# Editing a nanobody against quinol monooxygenase YgiN

The target is quinol monooxygenase YgiN from Pseudonocardia endophytica.

Target sequence: MVARYRTAPADADDVARLLVDYAPQVRDEPGCVSFVAARSPDDPASFVLLEHYRDQSAFDQHVNSEHYAAVARDKIRPLLTERAVEFYDTVE

Starting nanobody, numbered sequentially along the chain: QVQLVETGGGLVQAGGSLRLSCATSGFISRYLIMGWYRQAPGKERELVASIFRFGSTNYADSVKGRFTISRDNAKNTISLEMNSLKPDDTAVYYCNIDDLGSVDTDNWGQGTQVTVSS

Folding the sequences together gives this model.
């Protein structure tokens, strides 16, 4: 899964800090293969999240997690001006 | 803007069954979380059941074993099958989409009234 975030410029540092706090909690999920949050050096209000879950059930459990609700939904999402999510299957 | 239309409500005697349906203008296969909610007079709206993008489900304790949420991607509908209905289930029922891949998910339909008589 690829998620793309945009913030107001004033909120970008707060979202970066929230992602630093959030990423280890996602990585601790049994179904999480990898989770990388990255911030654009040319546009500091732009972020991409590269997320890999073992299967579809693992992704549903990620969205159902307490940390998804407490951090991603309740703290990060209110600071976003844009959010897009795209799903991919690995080619291997 | 996603539009939501609830149908299937009505008057039923206790112990009876109803099936609610939610039609949406968007593709339900793209939503992360979809749910049924209810609001009784003088009470807050409460979550009844959720279905996740890949088919996982959650239920409120008060409806577990009696209600079943499902979806049909081909018909682009979300359903709530309600069995063993009780007077306490009387409410306006709403469907909603909690996560559309956007920052604004506060989309509510008109709801459908369910009335369970003793």

All structures and outcomes here are computational predictions, and none of the effects on binding has been measured experimentally.

## Asn58Glu

What happens when Asn58, in the nanobody's CDR2, becomes glutamate? The mutant ranks about level with the starting design, which remains the template for further edits. Both side chains hydrogen-bond to the target's Asn64. That neutral amide can partner either an amide or a carboxylate, which may be why the added charge matters little.

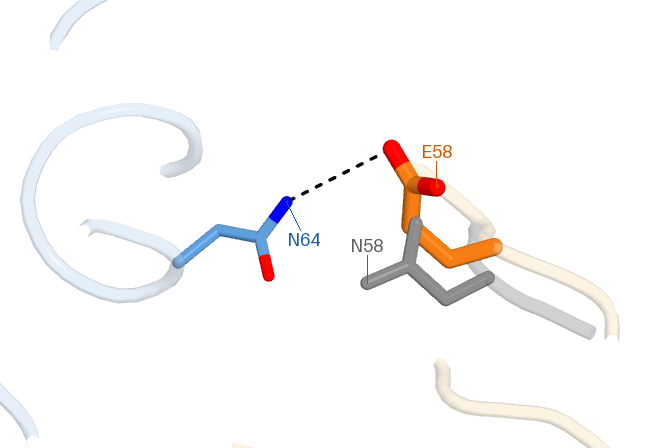
Asn58Glu beside target Asn64, with the old side chain in gray, the new one in orange and target residues in blue. Here and below, any dashes link polar atoms that lie close in one sampled model; the text goes by what most predictions agree on, which may be fewer bonds.

## Phe54His

Can histidine stand in for Phe54 in CDR2? The predicted loss is large, and the template stays. Phe54 packs against the target's Gln56, Phe59, Asp60 and Phe87, while its backbone hydrogen-bonds to Asp60. With histidine, the nanobody cannot be placed reliably on the target. A smaller, more polar ring probably suits the two target phenylalanines poorly.

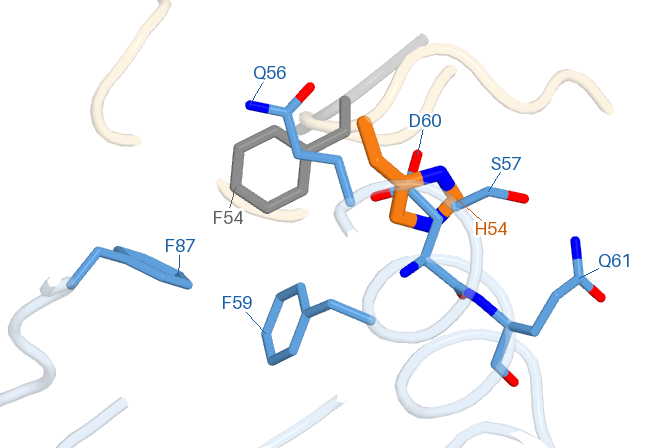
Phe54His overlaid on the template's pose, near target Gln56, Phe59, Asp60 and Phe87.

## Leu100Ala

How does trimming CDR3 with Leu100Ala play out? This mutant far outperforms the template in silico and replaces it. The leucine has no consistent contact with the target, whereas alanine packs against Val85 on a target strand. In CDR2, the backbone of Arg53 also gains a hydrogen bond to target Asp60. A lone methyl group may let CDR3 settle more comfortably along the strand.

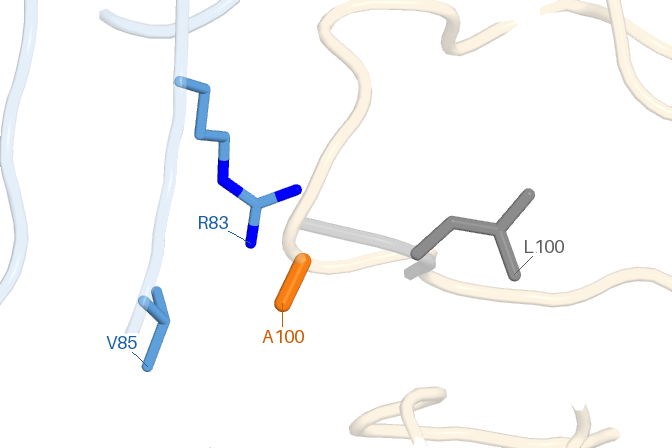
Leu100Ala with target Arg83 and Val85.

## Ser56Tyr

What does the CDR2 edit Ser56Tyr do? It ranks lower, so the template is unchanged. Tyrosine keeps the backbone hydrogen bond to target Asp60 and extends the packing to Gln61, but loses serine's side-chain bond to Asp60. The nanobody's Arg53 also loses its backbone bond to Asp60, while Asn58 gains a bond to target Asn64. A short hydroxyl donor seems to serve the aspartate better than a bulky ring does.

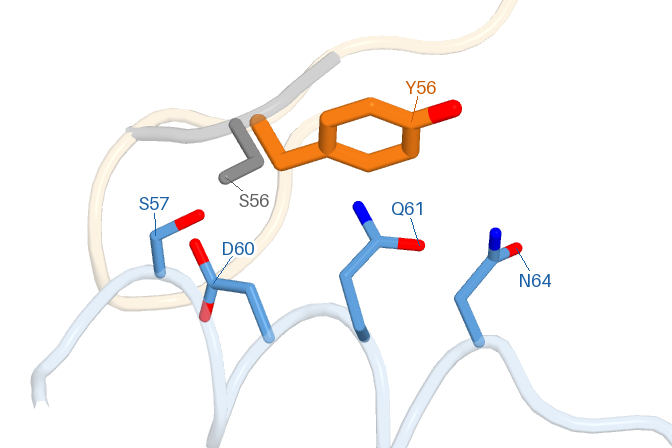
Ser56Tyr among target Ser57, Asp60, Gln61 and Asn64.

## Ser56Tyr and Gly101Asp

What if Ser56Tyr is paired with Gly101Asp in CDR3? The pair brings a predicted gain, and both edits enter the template. The CDR2 contacts change just as they do with tyrosine alone, a mutant that ranks lower, so the credit goes to Asp101.

Gly101 only grazes target Arg83, and aspartate extends that light contact to Ala84 and Val85. In CDR1, Arg30 gains a hydrogen bond to the backbone of target Val85. Aspartate may stiffen the loop or complement the positive charge nearby, though it shows no salt bridge to the target.

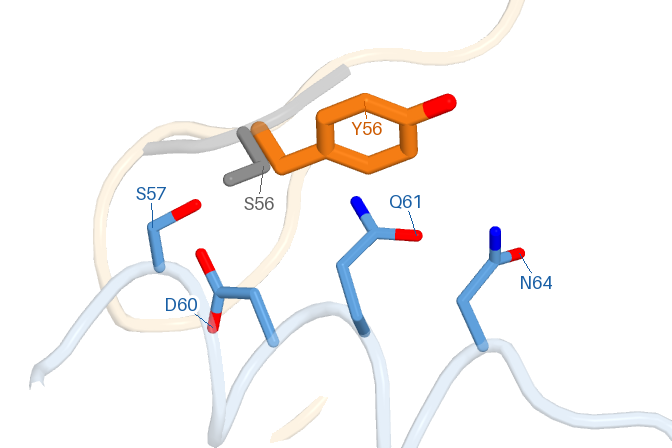
Ser56Tyr, one of this mutant's two edits, near target Ser57, Asp60, Gln61 and Asn64.

## Phe52Pro, Arg53His and Tyr56Gln

How does CDR2 respond to Phe52Pro, Arg53His and Tyr56Gln together? The mutant ranks far lower and is set aside. Pro52 keeps phenylalanine's packing on target Asp60 and Val63 but misses Asn64. His53 touches target Phe59 as well as Phe87, and the nanobody's new Gln56 trades packing on target Gln61 for a hydrogen bond to target Ser57.

The nanobody's Asn58 loses its bond to target Asn64, which Ile33 and Ser50 now contact, and Leu32 reaches target Val85. Proline may distort the loop, but no one edit can be singled out.

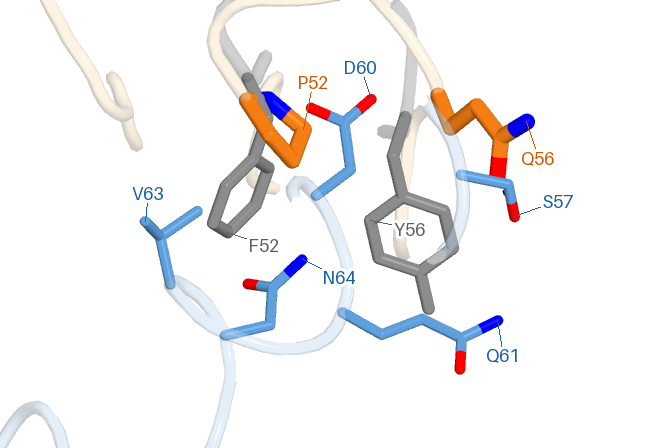
Phe52Pro and Tyr56Gln with target Ser57, Asp60, Gln61, Val63 and Asn64.

## Ala100Phe and Asp101Leu

What comes of making CDR3 more hydrophobic with Ala100Phe and Asp101Leu? A large predicted loss follows, and neither edit is kept. Both new side chains merely brush target Arg83, and alanine's packing on Val85 disappears. The nanobody's Arg30 loses its bond to Val85, and Asp98 loses its hydrogen bond to target Tyr68 and salt bridge to Arg83. Although Tyr56 picks up packing on target Asn64, the pair seems to dislodge CDR3 from its polar partners.

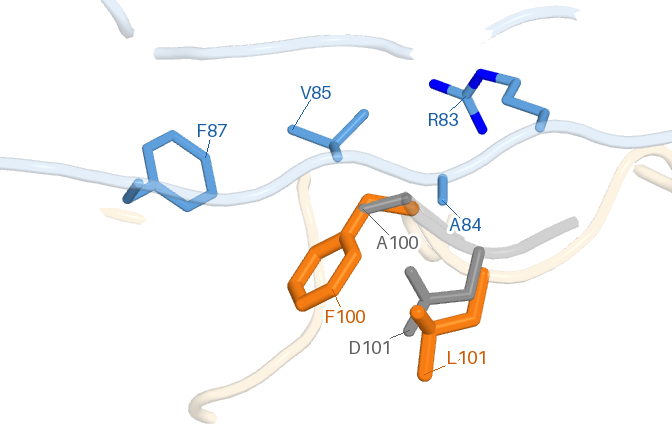
Ala100Phe and Asp101Leu beside target Arg83, Ala84, Val85 and Phe87.

## Tyr56Trp

How does the larger ring of Tyr56Trp fare in CDR2? It underperforms in silico, and the template keeps tyrosine. Tryptophan retains the backbone bond and packing with target Asp60 but no longer packs on Gln61. Extra bulk appears to fit this polar stretch of helix poorly, in line with serine ranking above tyrosine.

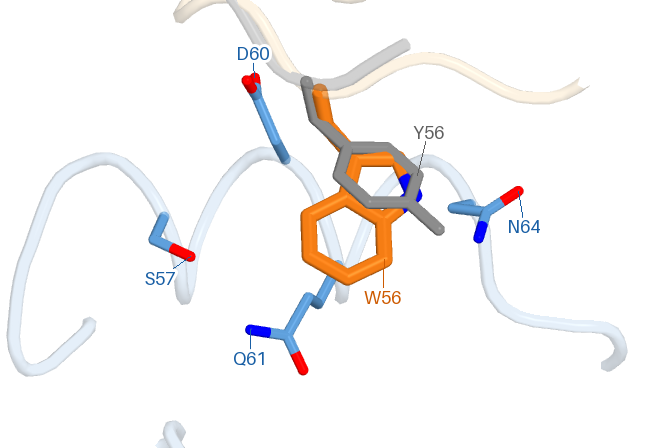
Tyr56Trp near target Ser57, Asp60, Gln61 and Asn64.

## Phe54Val and Gly55Leu

What follows from Phe54Val and Gly55Leu, side by side in CDR2? The mutant ranks far below the template, which stands. Both original residues hydrogen-bond to target Asp60 through their backbones, and the mutant has no dependable modeled position. Valine offers less surface to target Phe59 and Phe87, while leucine may resist a turn that glycine makes easily. Either could be responsible.

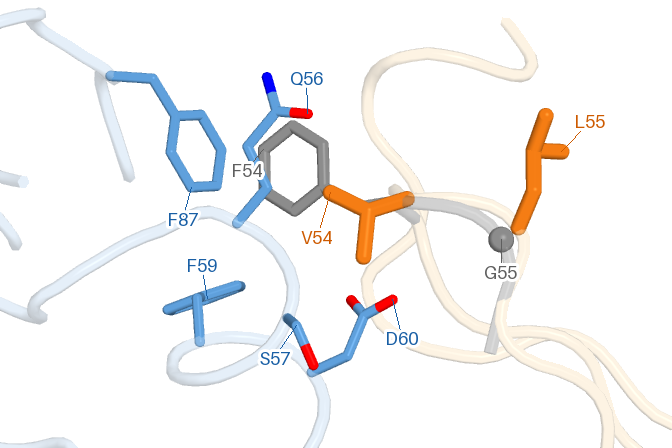
Phe54Val and Gly55Leu superposed on the template's pose, with target Gln56, Ser57, Phe59, Asp60 and Phe87.

## Ile33Phe, Arg53Leu and Asn58Glu

What is the result of combining Ile33Phe in CDR1 with Arg53Leu and Asn58Glu in CDR2? The mutant ranks higher and becomes the template with all three edits. Leu53 keeps arginine's packing on target Phe87 and adds a backbone bond to Asp60. Phe33 touches target Val63 more lightly than isoleucine does, but neighboring Leu32 now packs there. Glu58 keeps the bond to target Asn64, and the nanobody's Val103 gains packing on target Arg83.

Leucine is a plausible partner for an aromatic ring, and Asn58Glu alone makes little difference in the starting design. Still, this mutant cannot apportion the credit.

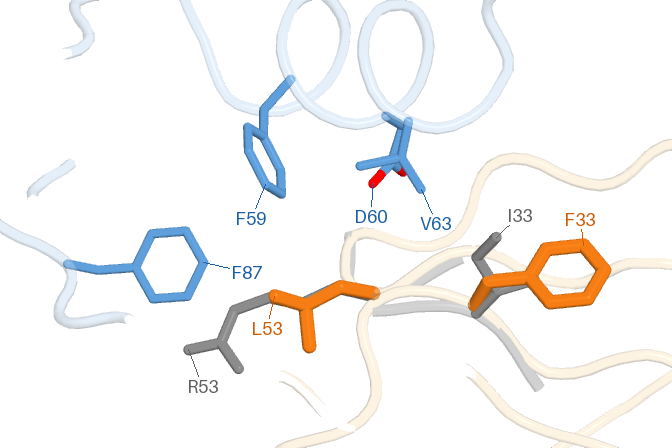
Arg53Leu and Ile33Phe with target Phe59, Asp60, Val63 and Phe87.

## Phe33Gly, Phe52Ile and Phe54Ile

Can three rings in CDR1 and CDR2 be exchanged through Phe33Gly, Phe52Ile and Phe54Ile? The mutant underperforms badly in silico and is dropped. Its placement is too uncertain for new contacts to be read. In the template, Phe33 skims target Val63, Phe52 covers Asp60, Val63 and Asn64, and Phe54 lies against Phe59 and Phe87. Removing all three rings probably strips away too much packing surface.

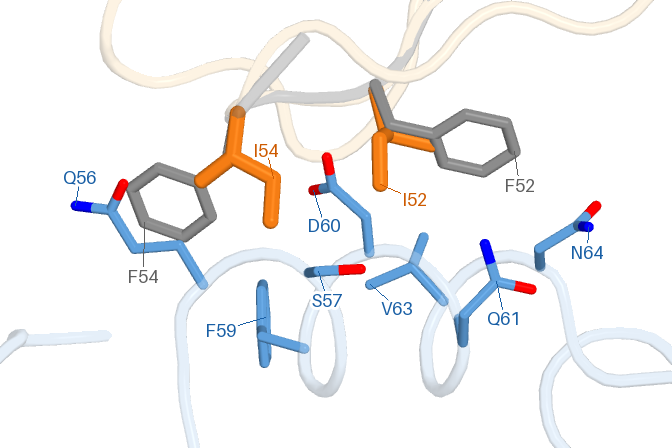
Phe54Ile and Phe52Ile overlaid on the template's pose, near target Gln56, Phe59, Asp60, Val63 and Asn64.

## Gly55Lys, Tyr56Gln and Ser102Arg

How do Gly55Lys and Tyr56Gln in CDR2 fare with Ser102Arg in CDR3? They bring a large predicted loss, leaving the template in place. No reliable binding arrangement emerges. All three original residues make backbone hydrogen bonds, Gly55 and Tyr56 to target Asp60 and Ser102 to target Arg83. Lysine might strain the CDR2 turn, and arginine might repel Arg83, but these effects cannot be separated.

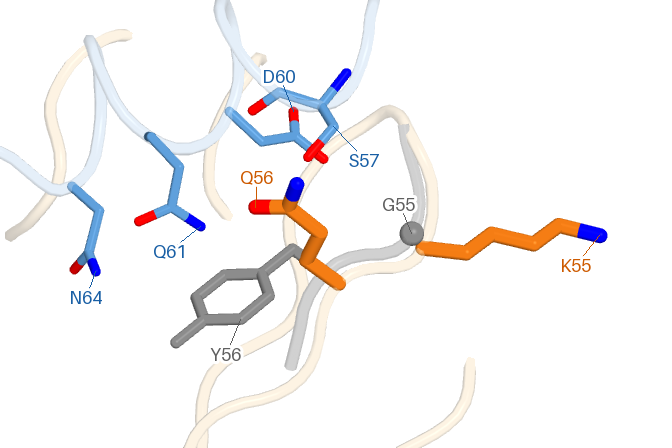
Tyr56Gln and Gly55Lys laid onto the template's pose, beside target Ser57, Asp60, Gln61 and Asn64.

## Ala100Leu and Thr105Ile

What happens when Ala100Leu restores the original leucine, alongside Thr105Ile in CDR3? This mutant ranks much lower and is not carried forward. Leu100 now packs on target Val85 and Phe87, but the nanobody's Leu32 loses its contact with Phe87. Ile105 only grazes target Arg77, where threonine packs. Leucine may crowd out Leu32, consistent with the earlier preference for alanine, although Thr105Ile could also contribute.

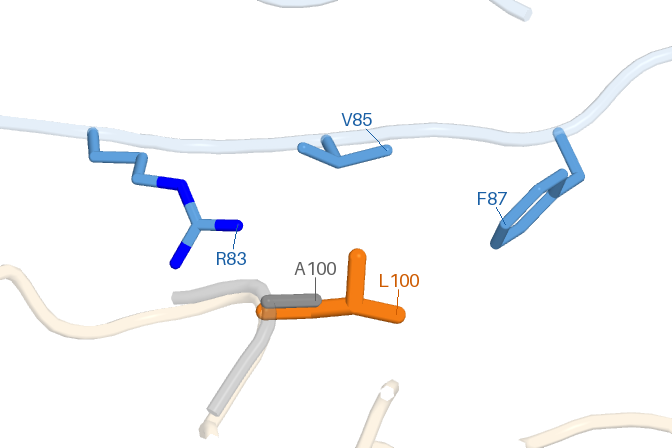
Ala100Leu with target Arg83, Val85 and Phe87.

## Phe54Ile and Tyr56Gly

Where do the CDR2 edits Phe54Ile and Tyr56Gly leave the design? It falls far lower in the ranking, and the template holds. Ile54 keeps its backbone bond to target Asp60 and packs on the target's Gln56, Ser57 and Asp60, but reaches neither Phe59 nor Phe87. The nanobody's Gly56 is left with faint contact to Asp60, and the backbone bonds from nanobody positions 55 and 56 vanish. Lost aromatic packing and a looser turn are both plausible causes.

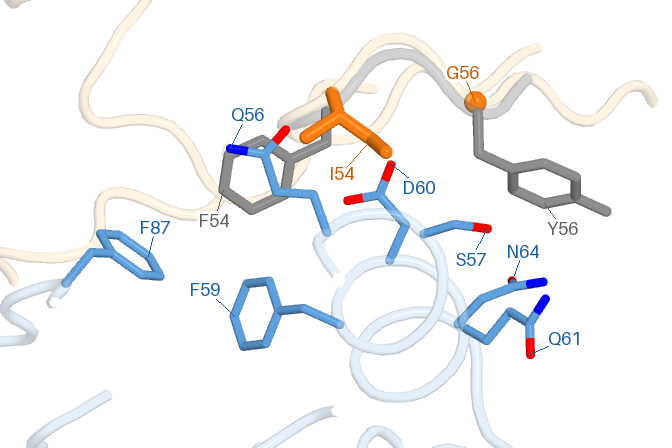
Phe54Ile and Tyr56Gly near target Gln56, Phe59, Asp60, Gln61 and Phe87.

## Leu53Gln and Asp101Glu

What is the effect of Leu53Gln in CDR2 with Asp101Glu in CDR3? The mutant underperforms in silico, so both edits are discarded. Gln53 preserves leucine's contacts with target Asp60 and Phe87. Glu101 packs on target Ala84 in place of aspartate's light contacts along the strand. The nanobody also loses Arg30's bond to target Val85 and Val103's packing on target Arg83. The longer acid may shift CDR3, though glutamine's polarity beside Phe87 could matter too.

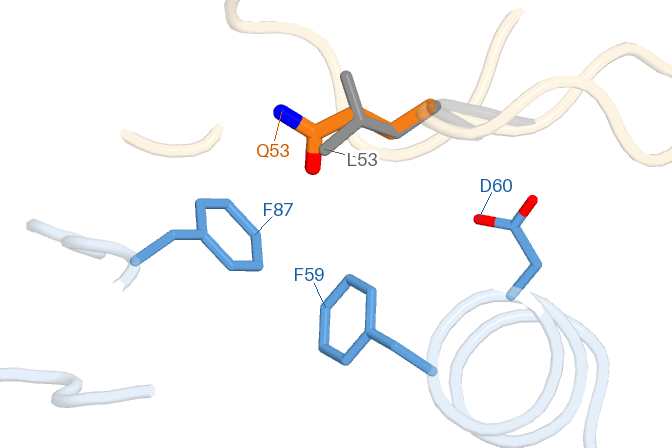
Leu53Gln beside target Phe59, Asp60 and Phe87.

## Phe54His, Gly55Arg and Glu58Asn

How does CDR2 take Phe54His, Gly55Arg and Glu58Asn? The predicted loss is large, and the template is retained. Modeling gives no trustworthy placement to compare with the original contacts at target Phe59, Asp60, Asn64 and Phe87. In the starting design, the two residues at position 58 rank alike, while Phe54His alone causes a large predicted loss. Histidine is therefore a likely cause, with the role of Gly55Arg unresolved.

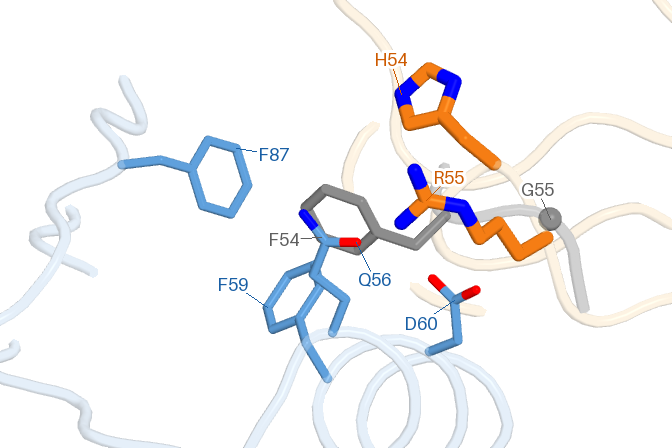
Phe54His and Gly55Arg superposed on the template's pose, with target Gln56, Phe59, Asp60 and Phe87.

## The resulting design

The best design overall carries Ile33Phe, Arg53Leu, Ser56Tyr, Asn58Glu, Leu100Ala and Gly101Asp. It ranks far higher than the start, and its interface is modeled with confidence.

Final sequence: QVQLVETGGGLVQAGGSLRLSCATSGFISRYLFMGWYRQAPGKERELVASIFLFGYTEYADSVKGRFTISRDNAKNTISLEMNSLKPDDTAVYYCNIDDADSVDTDNWGQGTQVTVSS

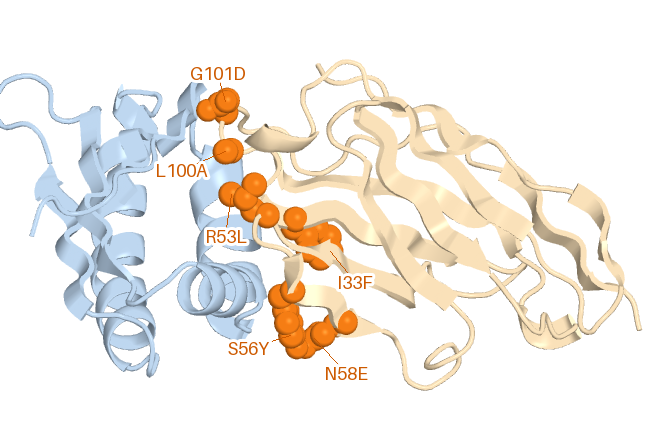
The final complex, with the target in pale blue, the nanobody in pale orange and side chains that differ from the start as orange spheres.

## What this target wants from a binder

The predictions favor hydrophobic cover for target Phe59, Val63 and Phe87, supplied by the nanobody's Leu32, Phe52, Leu53 and Phe54. Every mutant lacking Phe54 ranks far lower. The backbone of nanobody residues 53 to 56 bonds to target Asp60, and keeping Gly55 looks prudent, although it is never changed alone. At position 56, serine is favored over tyrosine and tyrosine over tryptophan, even though tyrosine is carried into the final design. Position 58 accepts asparagine or glutamate opposite target Asn64.

Along the target's strand, the predictions favor a small Ala100 against Val85 and a short, acidic Asp101, which accompanies Arg30's bond to the Val85 backbone. The nanobody's Asp98 pairs with target Arg77, Arg83 and Tyr68, while the backbones of Asp99 and Ser102 bond to Arg83. Val103 packs on target Leu80, Glu82 and Arg83, and Thr105 on Arg77. The models argue against bulk at position 100, replacing the ring at 54, and combinations that disturb the CDR2 turn around target Asp60.